The target is a DUF2188 domain-containing protein from the Terrabacteria group: MGMLRVMSRRGDDRVTWDGQKAQAGDAEATAAVREAERIFAQERAKGATAFRVETGKPLQRIDQFDATAEQIVMVPRVVGG

The starting binder is a nanobody of 125 residues: QVQLQESGGGLVQPGGSLRLSCAASGFNFISILDSWVRQAPGEGREWVSYISGDGRITYYADSVKGRFTIARDNVKNTLYLLMDSLKSDDTAVYYCARLQKPASSTSLRDAELVWGQGTQVTVSS

A model of the two together, with the target as the first chain:
């Protein structure tokens, strides 16, 4: 199971997907992956920084959506500040 | 539930220094990502700095790079922000925020974002 977490003023917004079902062609799981990818692109366009988070591994900054990630965390950024 | 408590804010002259602390208490939790976030009056939140739970990765906003230092003390379970060369633009409420999960959990799905209550920093001549 994958999760996209977008940090906000009072918490975080979460979108989840089942990567195995999506890979197997499940329509609902594929739609969830596409929605997460859309949100990722939207937040990246606003200047957010994204990190891949994996159990037992160092935090990794990423520039592109990765449906194989356990969790992606997006942190808003003030441009030019 | 874990509680985060900031301290160390105050009134300081331009060019001055402050050290902010964020003490974590409560259940046994593992930190994934700690951050400092600031909010000036009438403005949105700005992520100032973050550090991974193991301390290996740090990041600073361009506006504070070279002047601010984020650090963790894992023994005291405390996050720090060392602020040097302060400017009036740094006036804001500073919050710590922690992405953490219960130490007993084997799943990152159990992770939660926890915020402190904030500490005021005012830089004024």

Residues are numbered sequentially along each chain, not by an antibody scheme. All structures and binding outcomes here are computed rather than measured.

The site spans several strands of the target and their adjoining loops. The strands offer hydrophobic side chains at Met7, Phe51, Val53, Val73 and Val75, alongside polar Arg5, Arg14 and Gln71, while the loops contribute Leu59 and a tail running from Pro76 onward. The nanobody meets this surface with all three of its variable loops, CDR1 to CDR3, and with framework residues such as Trp47. Each trial mutates the best binder so far, called the reference, and is judged against it.

Trial 1 combines I32N and Y50V. In the starting binder, Ile32 of CDR1 rests on target Val53, and Tyr50 of CDR2 lies against target Phe51 and Val75. Predicted affinity is essentially unaltered, so the reference stays. Both mutations remove hydrophobic surface, but the variant cannot be placed reliably on the target, which leaves the tie unexplained.

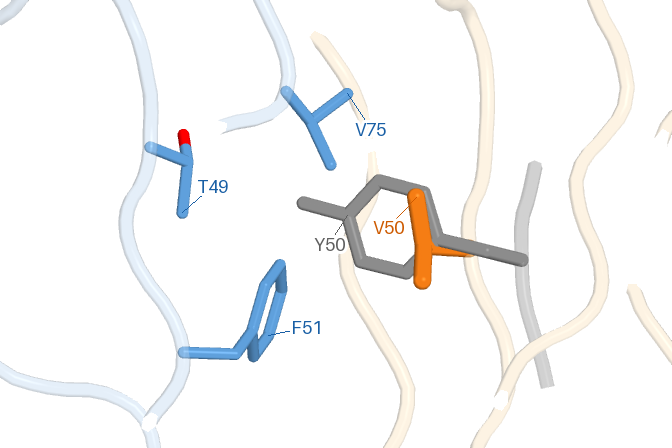
Y50V beside target Thr49, Phe51 and Val75, with the old side chain gray, the new one orange and the target's residues blue. Each close-up shows one of several predicted models, with close polar atoms joined by dashes; the description keeps to bonds found in a majority of the models.

Trial 2 makes A111W and L113R in CDR3. Ala111 has a backbone hydrogen bond with target Arg5, and Leu113 touches target Met7, Gly11 and Asp12. Against the reference, the pair is predicted to make a poorer binder. No dependable structure emerges. Tryptophan's bulk or a new charge beside the target's methionine could be responsible.

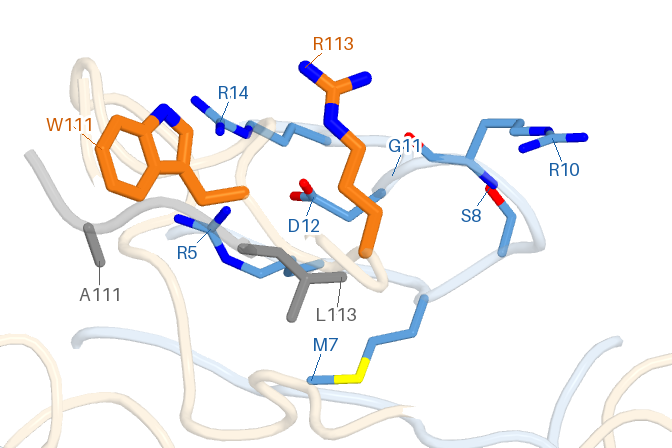
L113R and A111W laid onto the reference's pose, near target Arg5, Met7, Gly11 and Asp12.

Trial 3 pairs S52F with A111Q. Ser52 in CDR2 touches target Leu59, while Ala111 has its backbone bond with target Arg5. In the model, this form performs worse than the reference. Its placement is uncertain. Both side chains grow, so crowding is possible, but neither mutation can be singled out.

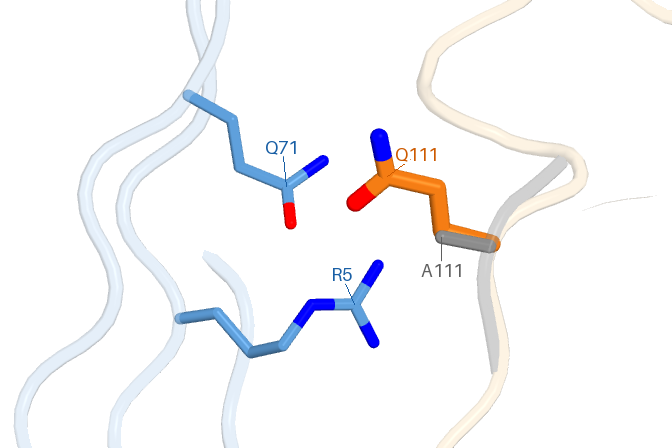
A111Q laid onto the reference's pose, with target Arg5 and Gln71.

Trial 4 tests Y50F and A111D, removing the hydroxyl from the ring against target Phe51 and Val75 and placing an acid at the position bonded to target Arg5. The pair is predicted to leave binding about unchanged and is not kept. Phe50 retains both neighbours and adds target Thr49, and binder Ile57 reaches target Phe51. Asp111 hydrogen-bonds to target Gln71, while binder Leu108 loses its own bond there and its packing against target Val53 and Glu54. Gains and losses may cancel.

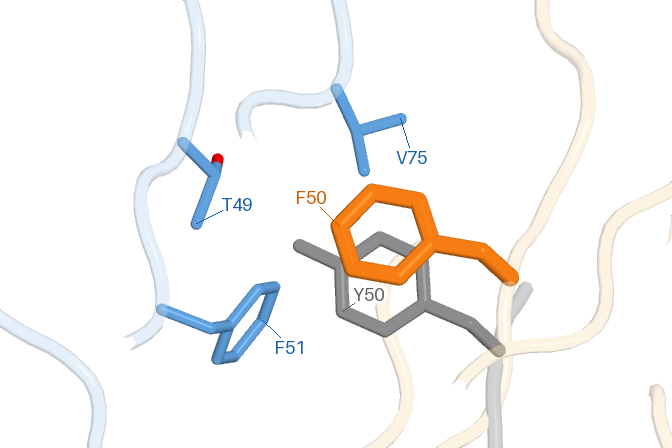
Y50F among target Thr49, Phe51 and Val75.

Trial 5 introduces G53A and R109A. Gly53 in CDR2 has no lasting contact with the target, and Arg109 in CDR3 lies along target Met1 and Met3. The modelled interface is plausibly as stable as before, and the reference stays. Ala53 remains out of contact, and Ala109 only grazes target Met3, Arg5, Arg14 and Gln71. The long arginine side chain appears to offer little net benefit.

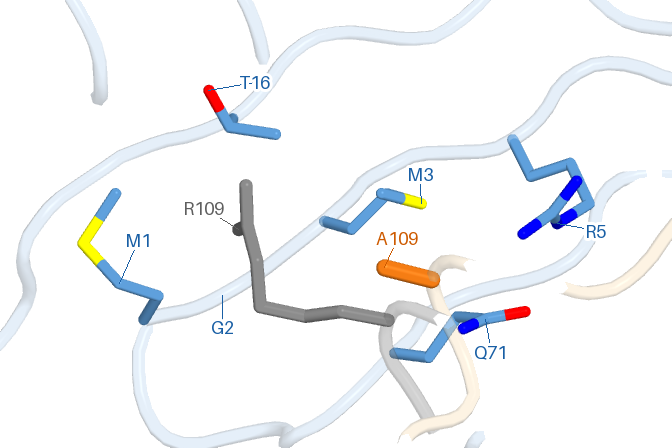
R109A with target Met1, Met3, Arg5 and Gln71.

Trial 6 makes R109N and A111L, changing the arginine on target Met1 and Met3 and the alanine bonded to target Arg5. This binder is predicted to bind far more strongly and becomes the reference. Asn109 lightly brushes target Met3, Arg5 and Gln71, and Leu111 keeps the backbone bond. In the framework, Arg45 and Trp47 gain backbone-to-backbone hydrogen bonds with target Val79 and Arg77, respectively, although binder Ser52 and Leu99 lose some packing. The altered CDR3 may let the whole nanobody settle better against the target's tail, but neither mutation can take the credit alone.

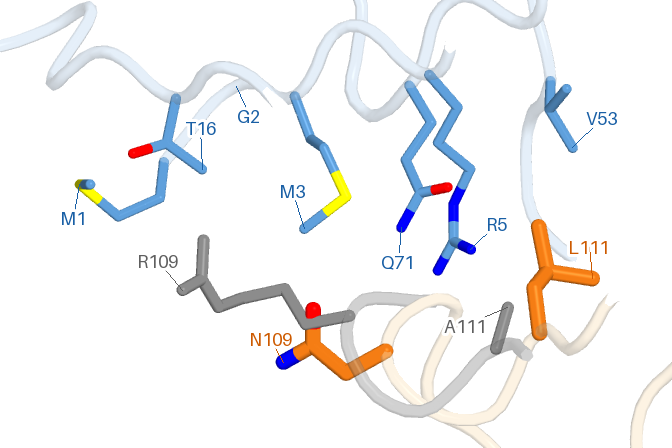
R109N and A111L near target Met1, Met3, Arg5, Val53 and Gln71.

Trial 7 combines F29Y and Y59W. Phe29 in CDR1 makes no persistent target contact, and Tyr59 in CDR2 now only skims target Arg77. Predicted affinity is improved, and both mutations are carried forward. Tyr29 stays off the interface, while Trp59 lies against target Arg77, which also gains a salt bridge with binder Glu46 and a backbone hydrogen bond with binder Trp47. A broad indole ring is a good partner for arginine, making this a plausible cause, though an indirect effect of Tyr29 remains possible.

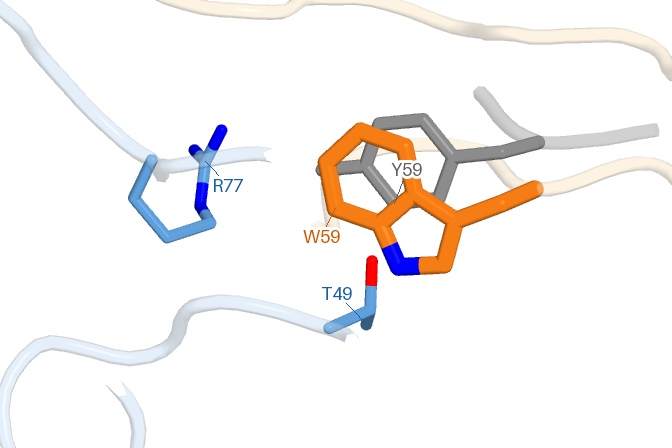
Y59W beside target Thr49 and Arg77.

Trial 8 tests L108H and L111Y in CDR3. Leu108 nestles among target Val53, Glu54, Glu70 and Gln71, with backbone hydrogen bonds to target Arg5 and Gln71. Leu111 has a backbone bond to the same arginine. The pair is predicted to leave a far poorer binder than the reference. No reliable arrangement is found, so it is only an inference that rigid, more polar rings fit badly in place of one or both leucines.

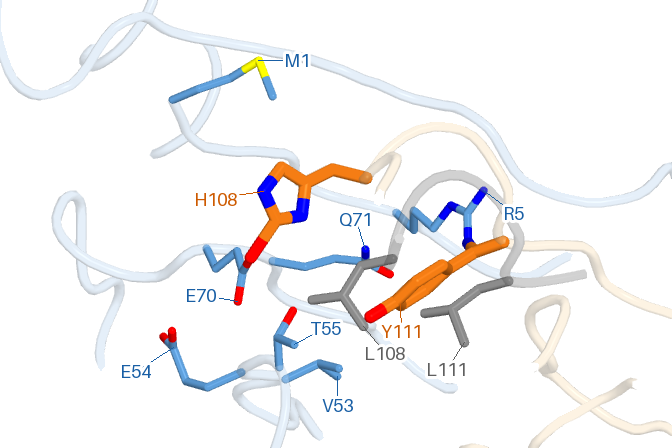
L108H and L111Y with target Arg5, Val53, Glu54, Glu70 and Gln71.

Trial 9 makes L111D alone, at the residue whose backbone bond holds target Arg5. This form is computed to perform far worse than the reference. It has no trustworthy pose, but the single mutation shows that the side chain matters even where the evident contact involves backbone. Aspartate was tolerated in place of alanine in trial 4, alongside Y50F, so leucine probably supplies hydrophobic bulk or loop support that both lack.

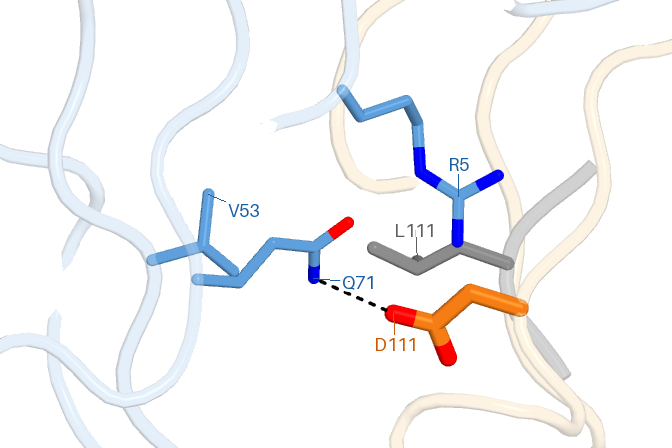
L111D near target Arg5, Val53 and Gln71.

Trial 10 introduces Q100M at a CDR3 position with no sustained target contact. The mutation is predicted to strengthen binding greatly and joins the reference. Met100 does not engage the target either. Elsewhere, binder Ile32, Leu33 and Tyr50 gain packing against target Val53, Met7 and Thr49, respectively. Binder Ile32 leaves target Leu59, and the salt bridge and hydrogen bond gained in trial 7 disappear. The effect seems indirect, perhaps because methionine packs within the nanobody and adjusts its loops.

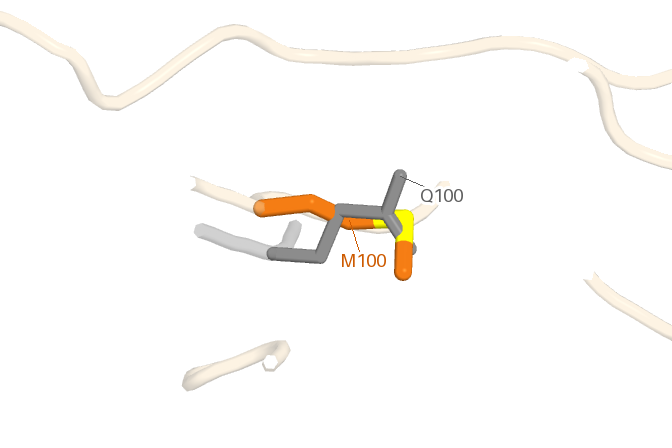
Q100M, with no target residue close enough to be drawn.

Trial 11 makes I32L and L33V in CDR1. Ile32 sits on target Val53, and Leu33 contacts target Met7, Phe51 and Leu59. The computed interface is plausibly as stable as before, so neither is kept. Leu32 touches target Val53 and Leu59, while Val33 retains only target Met7, which binder Leu99 now also reaches. One hydrophobic residue appears to cover some of what its neighbour gives up.

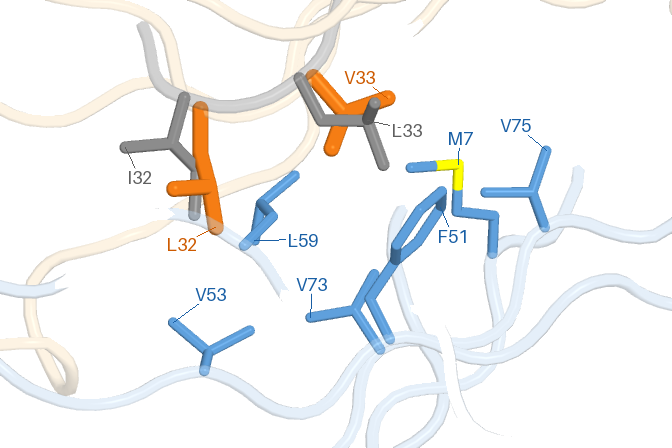
L33V and I32L beside target Met7, Phe51, Val53 and Leu59.

Trial 12 tests L113R by itself, replacing the leucine against target Met7 and Gly11. This binder is expected to bind far more weakly than the reference. Arg113 touches the same residues, but binder Leu33 loses target Met7, and binder Leu111 loses a backbone hydrogen bond that it makes with target Arg14 in the reference. Similar contacts can hide different chemistry: a positive charge is probably costly against methionine on a surface already rich in arginine.

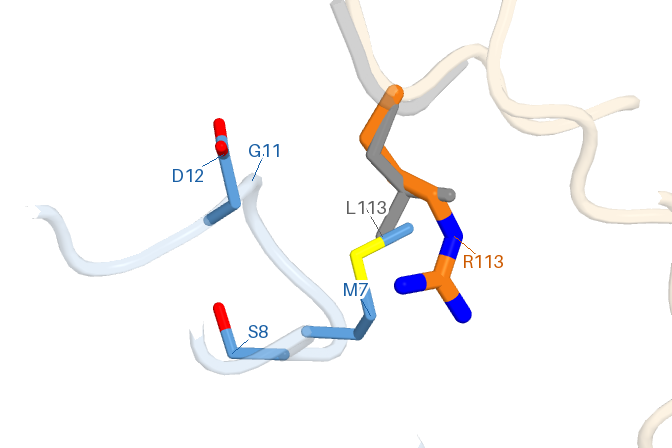
L113R with target Met7, Ser8, Gly11 and Asp12.

Trial 13 pairs I57W with L108R. Ile57 in CDR2 rests on target Phe51 and Leu59, and Leu108 lies among target Val53, Glu54, Glu70 and Gln71 with its backbone bonds in place. Predicted affinity is severely compromised. The variant's position on the target is unresolved. Tryptophan may be too large, or arginine may be a poor substitute for leucine's packing despite the nearby glutamates.

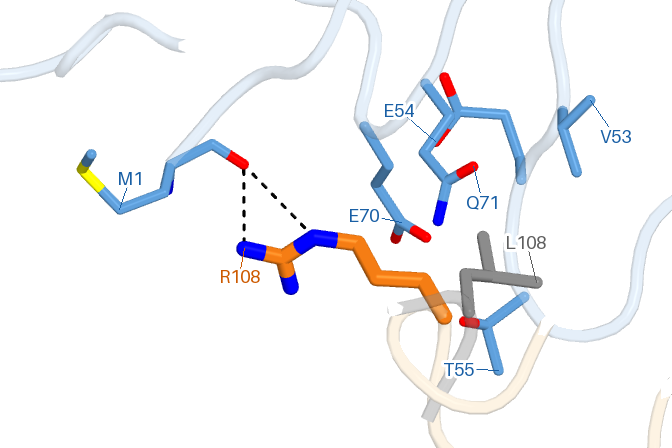
L108R among target Val53, Glu54, Glu70 and Gln71.

Trial 14 makes W59Y and N109Y. Trp59 lies against target Arg77, and Asn109 now hydrogen-bonds to target Gln71. In the model, this form performs worse than the reference. Tyr59 has no stable contact, while Tyr109 trades the glutamine for a hydrogen bond to the backbone of target Met1 and packing against target Met3. Binder Tyr50 loses its packing on target Thr49, and the bond from Leu111 to target Arg14 goes too. The result fits a preference for tryptophan at 59 without isolating it.

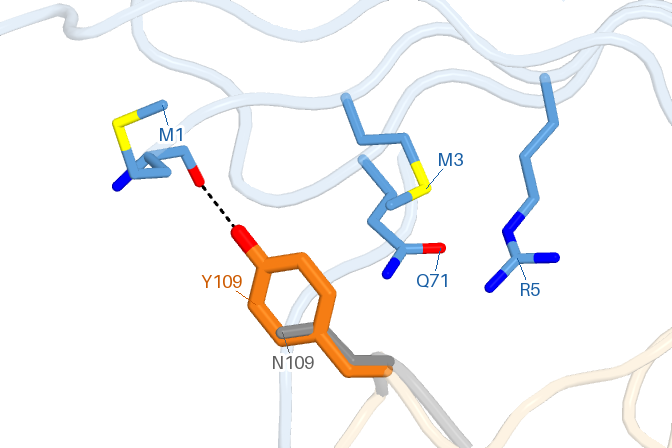
N109Y near target Met1, Met3, Arg5 and Gln71.

Trial 15 combines I32V and D54S. Ile32 contacts target Val53, and Asp54 in CDR2 just reaches target Pro58. The pair is predicted to weaken binding. Val32 only grazes target Leu59, Ser54 has no lasting contact, and binder Leu111 loses its bond to target Arg14. Lost packing at 32 may contribute, but asparagine there was part of a tie in trial 1, so the loss of Asp54 could matter as much.

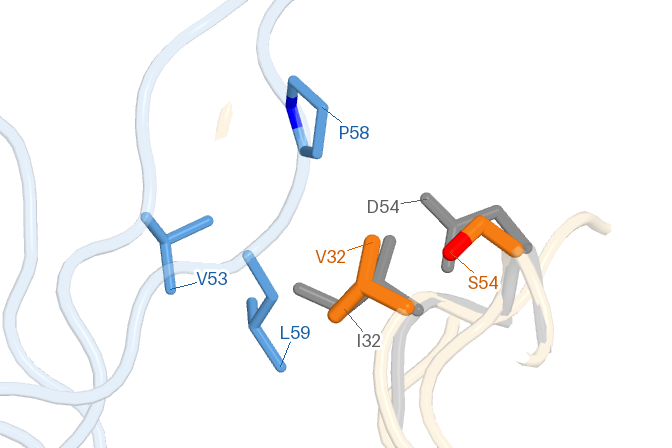
I32V and D54S with target Val53, Pro58 and Leu59.

Trial 16 reverses a CDR3 charge with E112R. Glu112 has only glancing contact with target Arg5, Asp12 and Arg14. The predicted interface is about as stable as before, and the reference stays. Arg112 comes close to the like charges of target Arg5 and Arg14 and packs against the latter, which loses its bond to binder Leu111. New packing may offset these costs, or water may soften the repulsion.

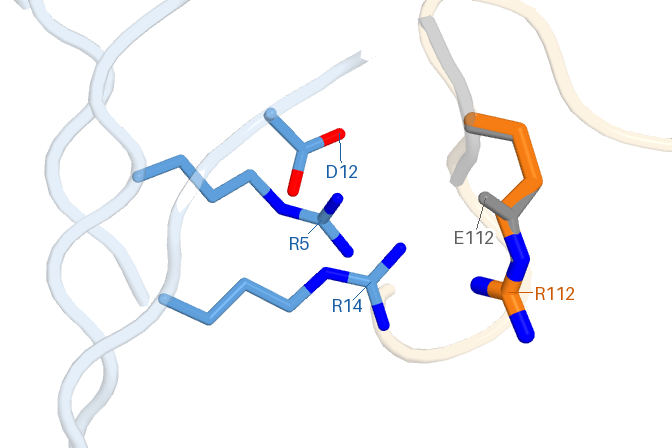
E112R beside target Arg5, Asp12 and Arg14.

Trial 17 tests D54V and N109S, changing the aspartate that brushes target Pro58 and the asparagine bonded to target Gln71. The modelled interface is plausibly far less stable. Val54 makes no steady contact, Ser109 only skims target Arg5 and Gln71, and binder Leu111 again loses target Arg14. Serine may be too short to keep asparagine's hydrogen bond, though this is also another setback in which Asp54 is replaced.

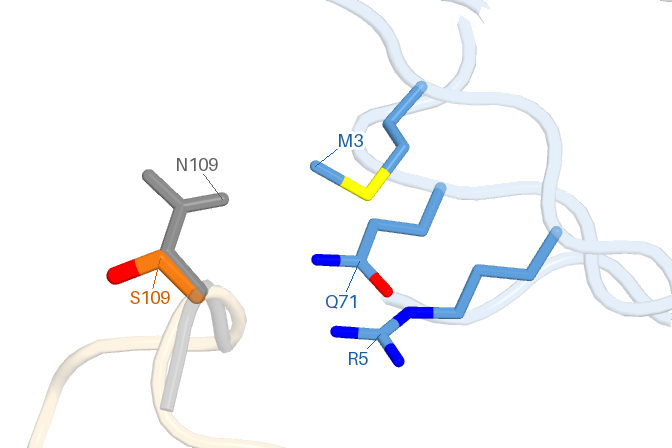
N109S with target Met3, Arg5 and Gln71.

Trial 18 makes I32L and L99A. Ile32 rests on target Val53, and Leu99 in CDR3 on target Val73. This binder is predicted to bind much more weakly than the reference. Ala99 loses contact, and Leu32 scarcely reaches target Val53 and Leu59. Despite some new packing elsewhere, binder Leu33 and Ile57 lose target Met7 and Leu59, respectively, and Leu108 loses its backbone bond to target Arg5. Since I32L was tolerated alongside L33V, a gap left by alanine is the likelier cause.

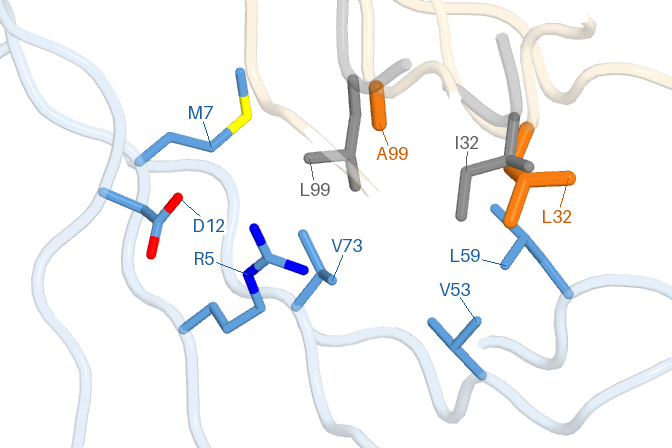
I32L and L99A near target Met7, Val53, Leu59 and Val73.

Trial 19 introduces L33D and S52D. Leu33 lies against target Met7, Phe51 and Leu59, and Ser52 lightly touches that same target leucine. Predicted affinity is severely compromised, and the reference stays. No convincing pose emerges. A likely reason is that carboxylates must shed water to approach this hydrophobic patch and find little there to compensate.

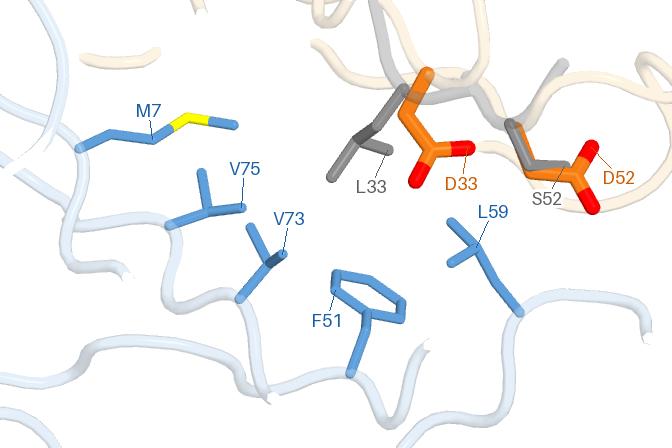
L33D and S52D laid onto the reference's pose, with target Met7, Phe51, Leu59, Val73 and Val75.

The best design is the reference established in trial 10. It carries F29Y, Y59W, Q100M, R109N and A111L, has a confidently modelled interface, and is predicted to bind far better than the start.

Its sequence is: QVQLQESGGGLVQPGGSLRLSCAASGFNYISILDSWVRQAPGEGREWVSYISGDGRITWYADSVKGRFTIARDNVKNTLYLLMDSLKSDDTAVYYCARLMKPASSTSLNDLELVWGQGTQVTVSS

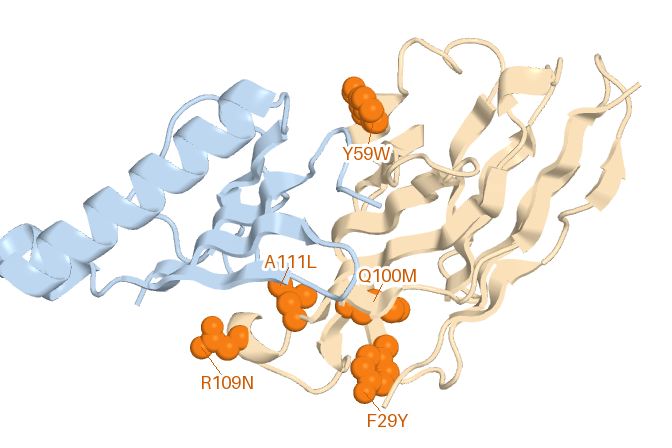
The final complex, with the target pale blue, the binder pale orange and the side chains that differ from the start as orange spheres.

The predictions favor a binder that covers the target's hydrophobic patch with nonpolar side chains: Leu33 and Leu113 on target Met7, Ile57 and the ring of Tyr50 on target Phe51, Leu99 on target Val73, and Ile32 and Leu108 on target Val53. In CDR3, they favor leucines at 108 and 111, which between them make backbone bonds to target Arg5, Arg14 and Gln71, and asparagine at 109 to reach that glutamine. Methionine is preferred to glutamine at 100 despite having no direct contact. Framework Arg45 and Trp47 hold the target's tail backbone to backbone, a large aromatic at binder position 59 appears to suit target Arg77, and framework Trp115 meets target Ser8 and Arg9.

Binder position 112 tolerates a charge reversal, and 32 and 33 tolerate a paired exchange of similar hydrophobic residues. The clearest things to avoid are aspartate in place of Leu111 and arginine in place of Leu113. With less certainty, because the mutations came in pairs, the predictions also disfavor acids facing the hydrophobic patch, shrinking Leu99, enlarging Ser52 or Ile57, and replacing Asp54, Leu108 or Asn109.